The starting design is a nanobody directed at a DUF2147 domain-containing protein from Ramlibacter.

Target sequence: MRRLLALLLLACAGTAGAQAPCPEAWEVTTEQMLGVWHAQFAGEWDTTIVLLEKHPDYAGNFRGGVKRAGGVSQATGDVDEGDFTLEESADGVHITAAWIGEVVDGSCGKEIRGTWKADGAKEGKDFVLRKVTPAAPR

Starting nanobody: QVQLQESGGGLVEAGGSLRLSCLGSGLTFLLYLRGWFRQAPGKEREFVASILLAEGVTNYADSVKGRFTISRDNAKNTVYLQMSSLKPEDTAVYYCAGASVYDPDVWGQGTQVTVSS

Folding the sequences together gives this model.
């Protein structure tokens, strides 16, 4: 009993010394995905923002929104061993588009590359999602 | 509030070079992305180039790849567009732009670039 508690305390102590860990791509957790992301599409001024938050019902998922000039769509998705999936919906029921990609090796969980595709479309568009860095305090 | 001001436009011969500057003032720390657009008479405004201010990652329209280079100097709140191998079809008013997460895009007033044949 006390030895198992000591192991848990050692794990907590180990994490207390690291404020911003750099996970391997396959180790990125749902918690580490939360926040604000910018989507880049080659040759476009695309200011699409992906906002990810903890899913209220499913701990292994995130939910959020995809913000564009015309409004915000709802989204849900996950990350699993570096594989990223995010599905958009305008009404919360029908999927309107999907983001399918991978966390980039060496990005510390802050860059995702893949293909965005509108539902029913023949072709998708390649994207890069990059986590927006908070404003520097200086 | 953020304000953007372009400079460096002018008349240049085809094949020549020109460097545009975009000075930012005010709450520039709100911007994560800055870039350049252009608009020729009777045409829609079109994307030219962009740069992520923190990461330095660039993006270019196909029509300018290999000829134009965007860069930034964050200490001076300035973004540059180095234009080389200029063509008459590059003639336009060039606008700099900035994006933040929650606010509408910010635009400069524009600077004229004219490329003579």

Residues are numbered sequentially along each chain, without an antibody numbering scheme. The nanobody surrounds the target's Trp45 with Leu33, Phe37, Phe47, Ser50, Ala97 and Ala99, and its Asp105 hydrogen-bonds to that tryptophan. Its Asn59 hydrogen-bonds to the backbone of the same target loop, while its Tyr32, Leu52, Val57 and Val101 rest against neighbouring strands.

All structures and outcomes here are computed, and none has been tested by experiment. Each design is compared with the template, the best design so far.

## Design 1: positions 58 and 103

Problem: What happens when the nanobody's Thr58 goes to Pro and Asp103 to Glu?

Solution: Predicted binding is stronger, and this becomes the template. Position 58 only grazes the target's Gln40, before and after, and position 103 makes no lasting contact. Elsewhere, the nanobody's Glu55 now meets the target's Arg130. Proline may stiffen CDR2 helpfully, but neither swap can be credited alone.

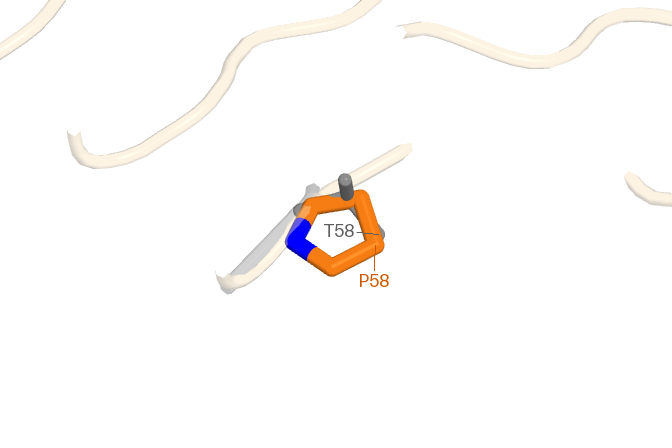
Thr58 to Pro, with no target residue near enough to draw; close-ups show old side chains in gray, new ones in orange and target residues in blue. In every panel, a dashed line is a polar contact in that particular model; a bond that most other predictions lack is treated as absent in the text.

## Design 2: position 32

Problem: How does swapping Tyr32 to Leu in CDR1 fare?

Solution: The swap is predicted to be very damaging. Tyrosine lies against the target's His38 and Ile49, whereas leucine meets Val132 instead. A broad aromatic ring probably covers this strand surface better than a shorter, branched side chain.

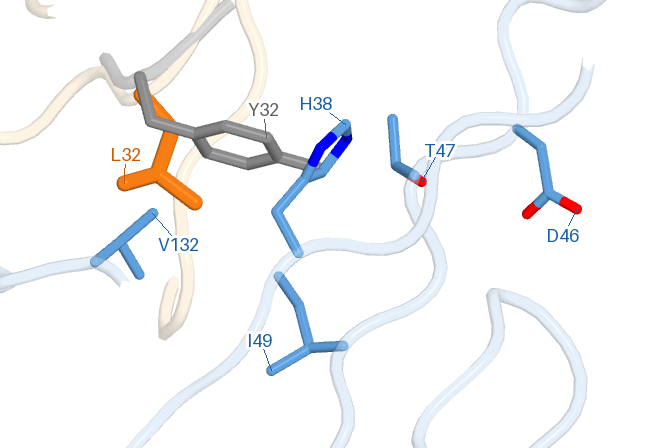
Tyr32 to Leu beside the target's His38, Asp46, Thr47, Ile49 and Val132.

## Design 3: positions 55 and 102

Problem: What comes of Glu55 to Ser together with Tyr102 to Phe?

Solution: The pair is predicted to weaken binding. Serine loses glutamate's contact with the target's Arg130, and phenylalanine loses tyrosine's faint touch on the target's Lys67. Removing a negative charge beside arginine is a plausible cost, though the swaps are not separated.

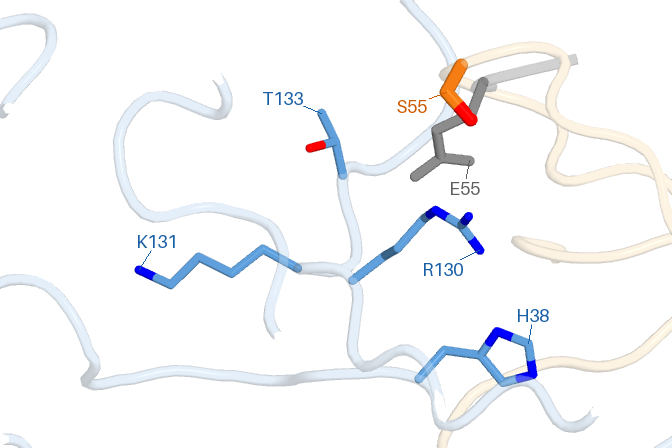
Glu55 to Ser near the target's His38, Arg130, Lys131 and Thr133.

## Design 4: positions 59, 97 and 101

Problem: What if Asn59 goes to Ser, Ala97 to Gly and Val101 to Tyr?

Solution: Predicted binding is much weaker, and the nanobody cannot be placed reliably. In the template, Asn59 bonds to the target's loop backbone, Ala97 touches its Trp45, and Val101 meets its Ile49 while making a backbone hydrogen bond to its Lys67. Any of the swaps could be responsible.

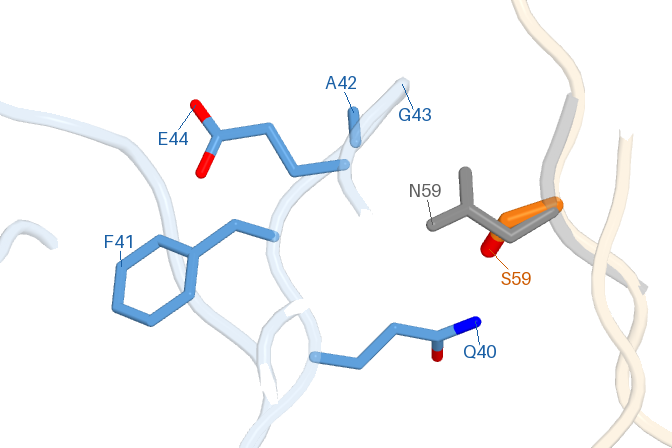
Asn59 to Ser, overlaid on the template's pose, beside the target's Gln40 through Glu44.

## Design 5: position 59

Problem: What does Asn59 to Leu do alone?

Solution: This design is far inferior by the score, with no trustworthy pose. Asparagine hydrogen-bonds to the backbone of the target's Phe41, Gly43 and Glu44 and rests against Ala42. Leucine is similar in size but lacks the amide, which suggests that those bonds matter more than filling the space.

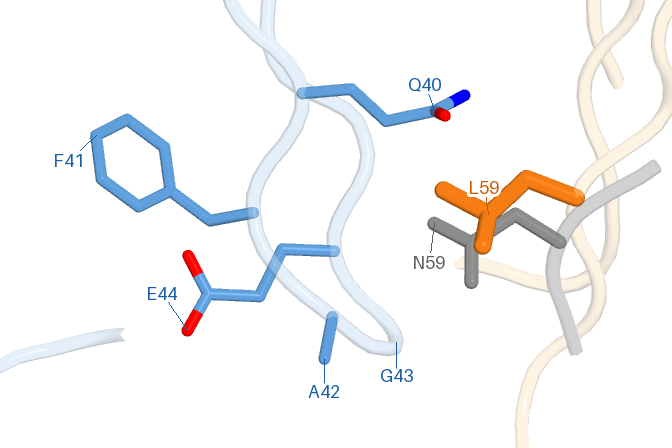
Asn59 to Leu beside the target's Gln40 through Glu44.

## Design 6: position 34

Problem: How does Arg34 to Met in CDR1 affect the design?

Solution: The swap is predicted to be advantageous and joins the template. Both residues merely brush the target's Trp45, while the nanobody's Glu55 gains a hydrogen bond to the target's His38. Shedding a bulky positive charge may help indirectly, but the local contacts do not explain the gain.

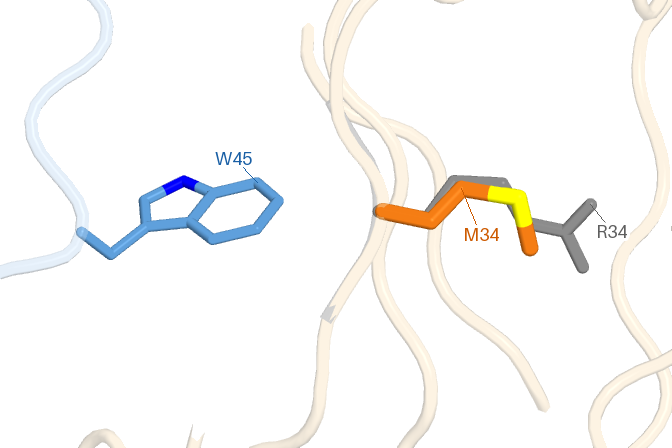
Arg34 to Met near the target's Trp45.

## Design 7: position 57

Problem: What follows from Val57 to Pro in CDR2?

Solution: Predicted binding is far weaker, and the placement becomes uncertain. Valine leans against the target's Arg130. Proline removes a backbone NH and restricts the chain, so next to the nanobody's Pro58 it may distort the segment leading to Asn59.

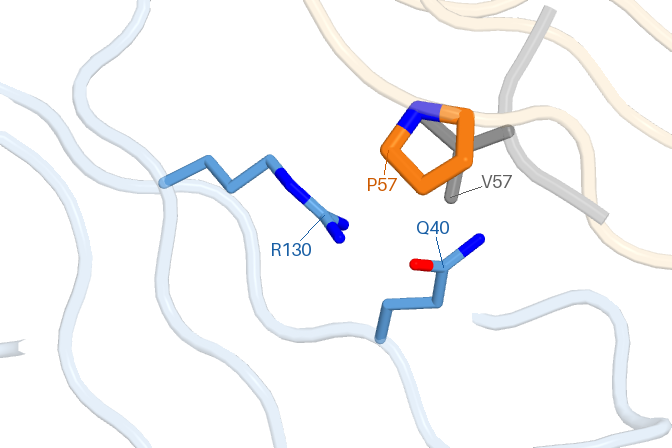
Val57 to Pro near the target's Gln40 and Arg130.

## Design 8: a polar swap at 59

Problem: How does Asn59 to Thr compare?

Solution: It is inferior by the score. Threonine touches the target's Gln40 and Gly43 but makes none of asparagine's backbone hydrogen bonds, and the bond from the nanobody's Glu55 to the target's His38 also goes. A short hydroxyl side chain apparently cannot replace the amide.

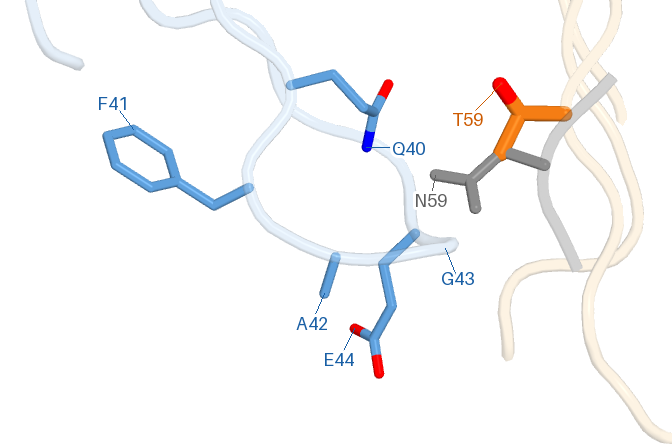
Asn59 to Thr beside the target's Gln40 through Glu44.

## Design 9: positions 55 and 57

Problem: What about Glu55 to Asp with Val57 to Ser?

Solution: Together they are predicted to weaken binding sharply, leaving no dependable pose. In the template, Glu55 bonds to the target's His38 and Val57 meets its Arg130. Aspartate keeps the charge with less reach, and serine offers less nonpolar surface, so either could contribute.

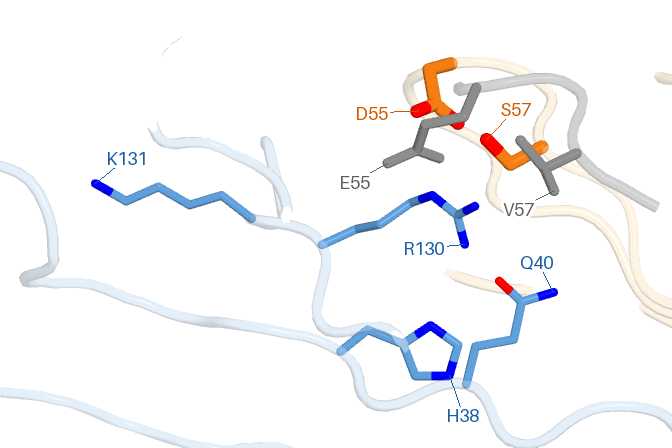
Glu55 to Asp and Val57 to Ser near the target's His38, Gln40, Arg130 and Lys131.

## Design 10: positions 32, 50 and 58

Problem: What is the effect of Tyr32 to Leu, Ser50 to Asp and Pro58 to Ile?

Solution: The combination is predicted to be severely damaging, and its pose is unresolved. Leu32 has already fared poorly alone. Asp50 adds a charge where serine meets the target's Trp45, and Ile58 removes the proline near its Gln40, but their separate effects are unknown.

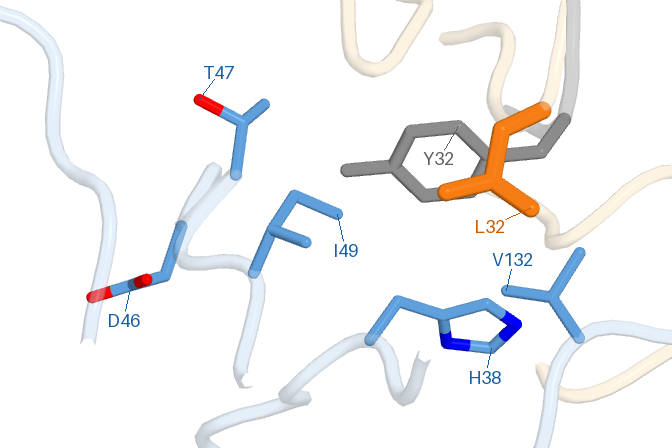
Tyr32 to Leu, overlaid on the template's pose, with the target's His38, Asp46, Thr47, Ile49 and Val132.

## Design 11: positions 50 and 58

Problem: What happens with Ser50 to Asn and Pro58 to Phe?

Solution: Predicted binding is much weaker, with no convincing docked arrangement. Asparagine, like aspartate, may crowd the space that serine occupies beside the target's Trp45. Both designs also replace Pro58, however, so losing the proline could equally be the cause.

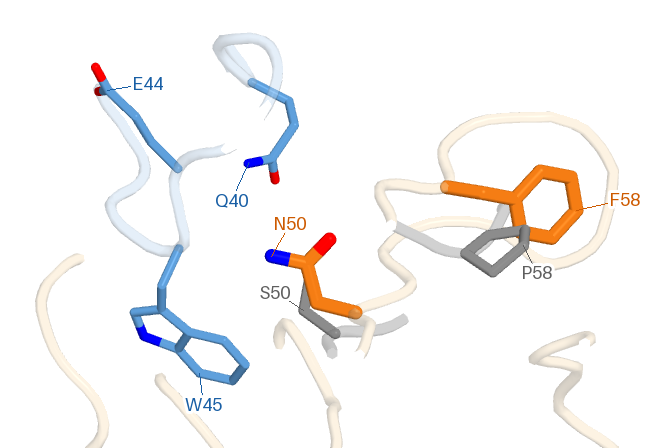
Ser50 to Asn and Pro58 to Phe near the target's Gln40, Glu44 and Trp45.

## Design 12: position 52

Problem: How does Leu52 to Lys in CDR2 turn out?

Solution: It is far inferior by the score and cannot be positioned with confidence. Leucine nestles against the target's His38 and Arg130. Lysine probably gives up that compact nonpolar fit while bringing a positive charge close to the arginine.

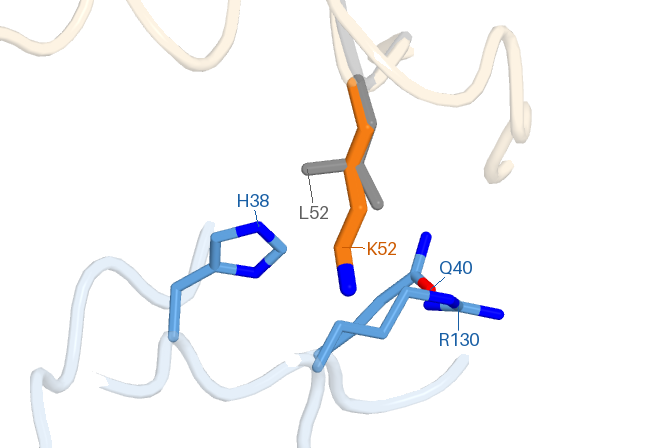
Leu52 to Lys, overlaid on the template's pose, near the target's His38, Gln40 and Arg130.

## Design 13: positions 29, 34 and 101

Problem: What results from Phe29 to His, Met34 to Gln and Val101 to Thr?

Solution: The swaps are predicted to strengthen binding, and all enter the template. Position 29 still has no stable contact, and position 34 still skims the target's Trp45. Thr101 trades valine's contacts with the target's Val36, Ile49 and Lys67 for a hydrogen bond to its His38. Meanwhile, the nanobody's Leu52 and Glu55 let go of His38, and its Tyr32 leaves Ile49. Threonine adds a hydroxyl to a valine-like shape, which may suit the histidine, but its share of the gain is not isolated.

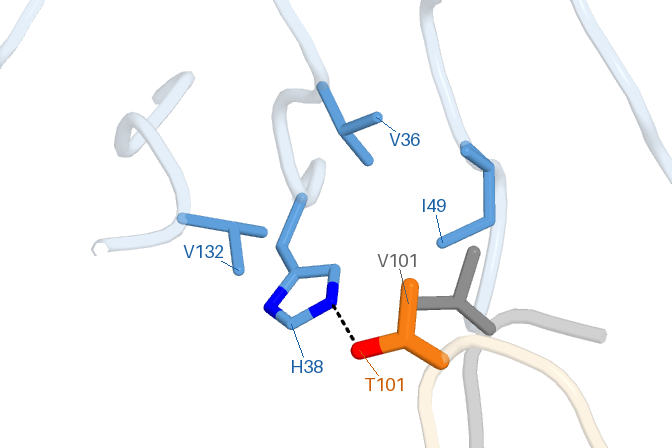
Val101 to Thr among the target's Val36, His38, Ile49 and Val132.

## Design 14: positions 35, 52 and 102

Problem: What if Gly35 goes to Val, Leu52 to Asn and Tyr102 to Trp?

Solution: Predicted binding is far weaker, and no reliable pose emerges. Valine adds bulk near the target's Trp45, asparagine replaces a nonpolar contact with its Arg130, and tryptophan enlarges a residue that only brushes its Val36. The cause cannot be singled out.

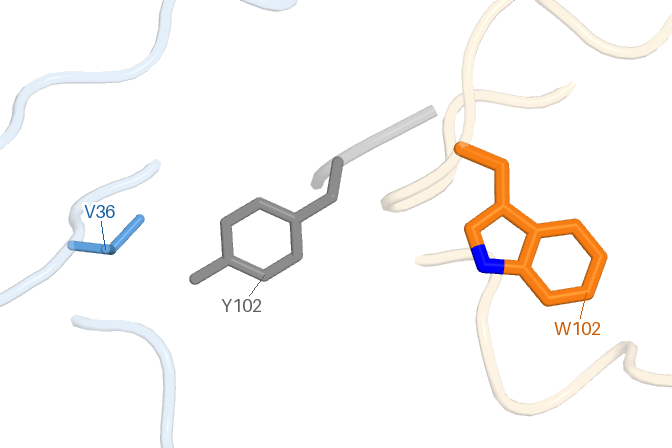
Tyr102 to Trp, overlaid on the template's pose, near the target's Val36.

## Design 15: a polar swap at 32

Problem: What does Tyr32 to Asn do?

Solution: This swap is predicted to be highly damaging. Asparagine loses tyrosine's contact with the target's His38 and finds no stable replacement. The nanobody's Leu33 gains the target's Asp46, and its Leu52 shifts from Arg130 to His38, but its Ala99 leaves Thr47 and its Thr101 loses the bond to His38. As with leucine, the missing ring seems to be the trouble.

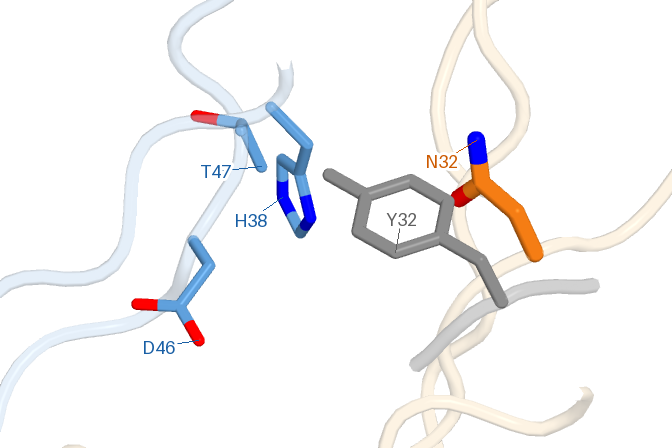
Tyr32 to Asn near the target's His38, Asp46 and Thr47.

## What this target wants

The best overall is design 13, which is far superior to the start by the score and has a confidently predicted interface. It carries Phe29 to His, Arg34 to Gln, Thr58 to Pro, Val101 to Thr and Asp103 to Glu.

Final nanobody: QVQLQESGGGLVEAGGSLRLSCLGSGLTHLLYLQGWFRQAPGKEREFVASILLAEGVPNYADSVKGRFTISRDNAKNTVYLQMSSLKPEDTAVYYCAGASTYEPDVWGQGTQVTVSS

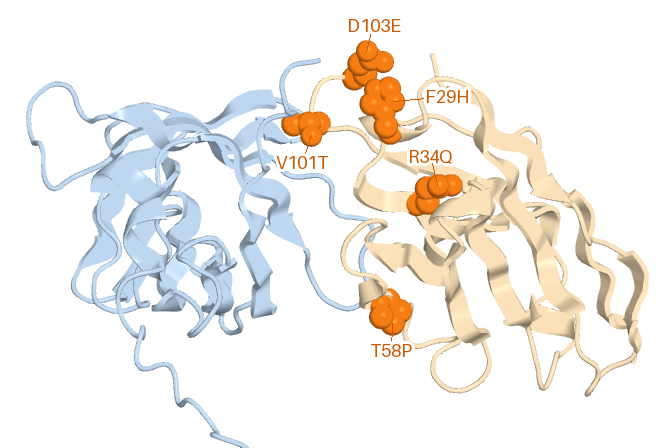
The whole final complex, with the target in pale blue, the nanobody in pale orange and side chains that differ from the start as orange spheres.

The predictions favor keeping the pocket around the target's Trp45: nonpolar Leu33, Phe37 and Phe47, small Ser50, Ala97 and Ala99, and Asp105 as a hydrogen-bond partner. This advice rests mainly on persistent contacts, since none of these residues is swapped alone.

Single swaps give firmer evidence. They favor the nanobody's Asn59 amide against the target's loop backbone, an aromatic Tyr32 against His38, and nonpolar Leu52 against Arg130. Combined swaps tentatively support Glu55 near the target's Arg130, Thr101 at its His38, and Pro58. The predictions argue against smaller, nonaromatic residues at nanobody position 32, lysine at 52, proline at 57 and losing the amide at 59, and they prefer a neutral side chain to arginine at 34.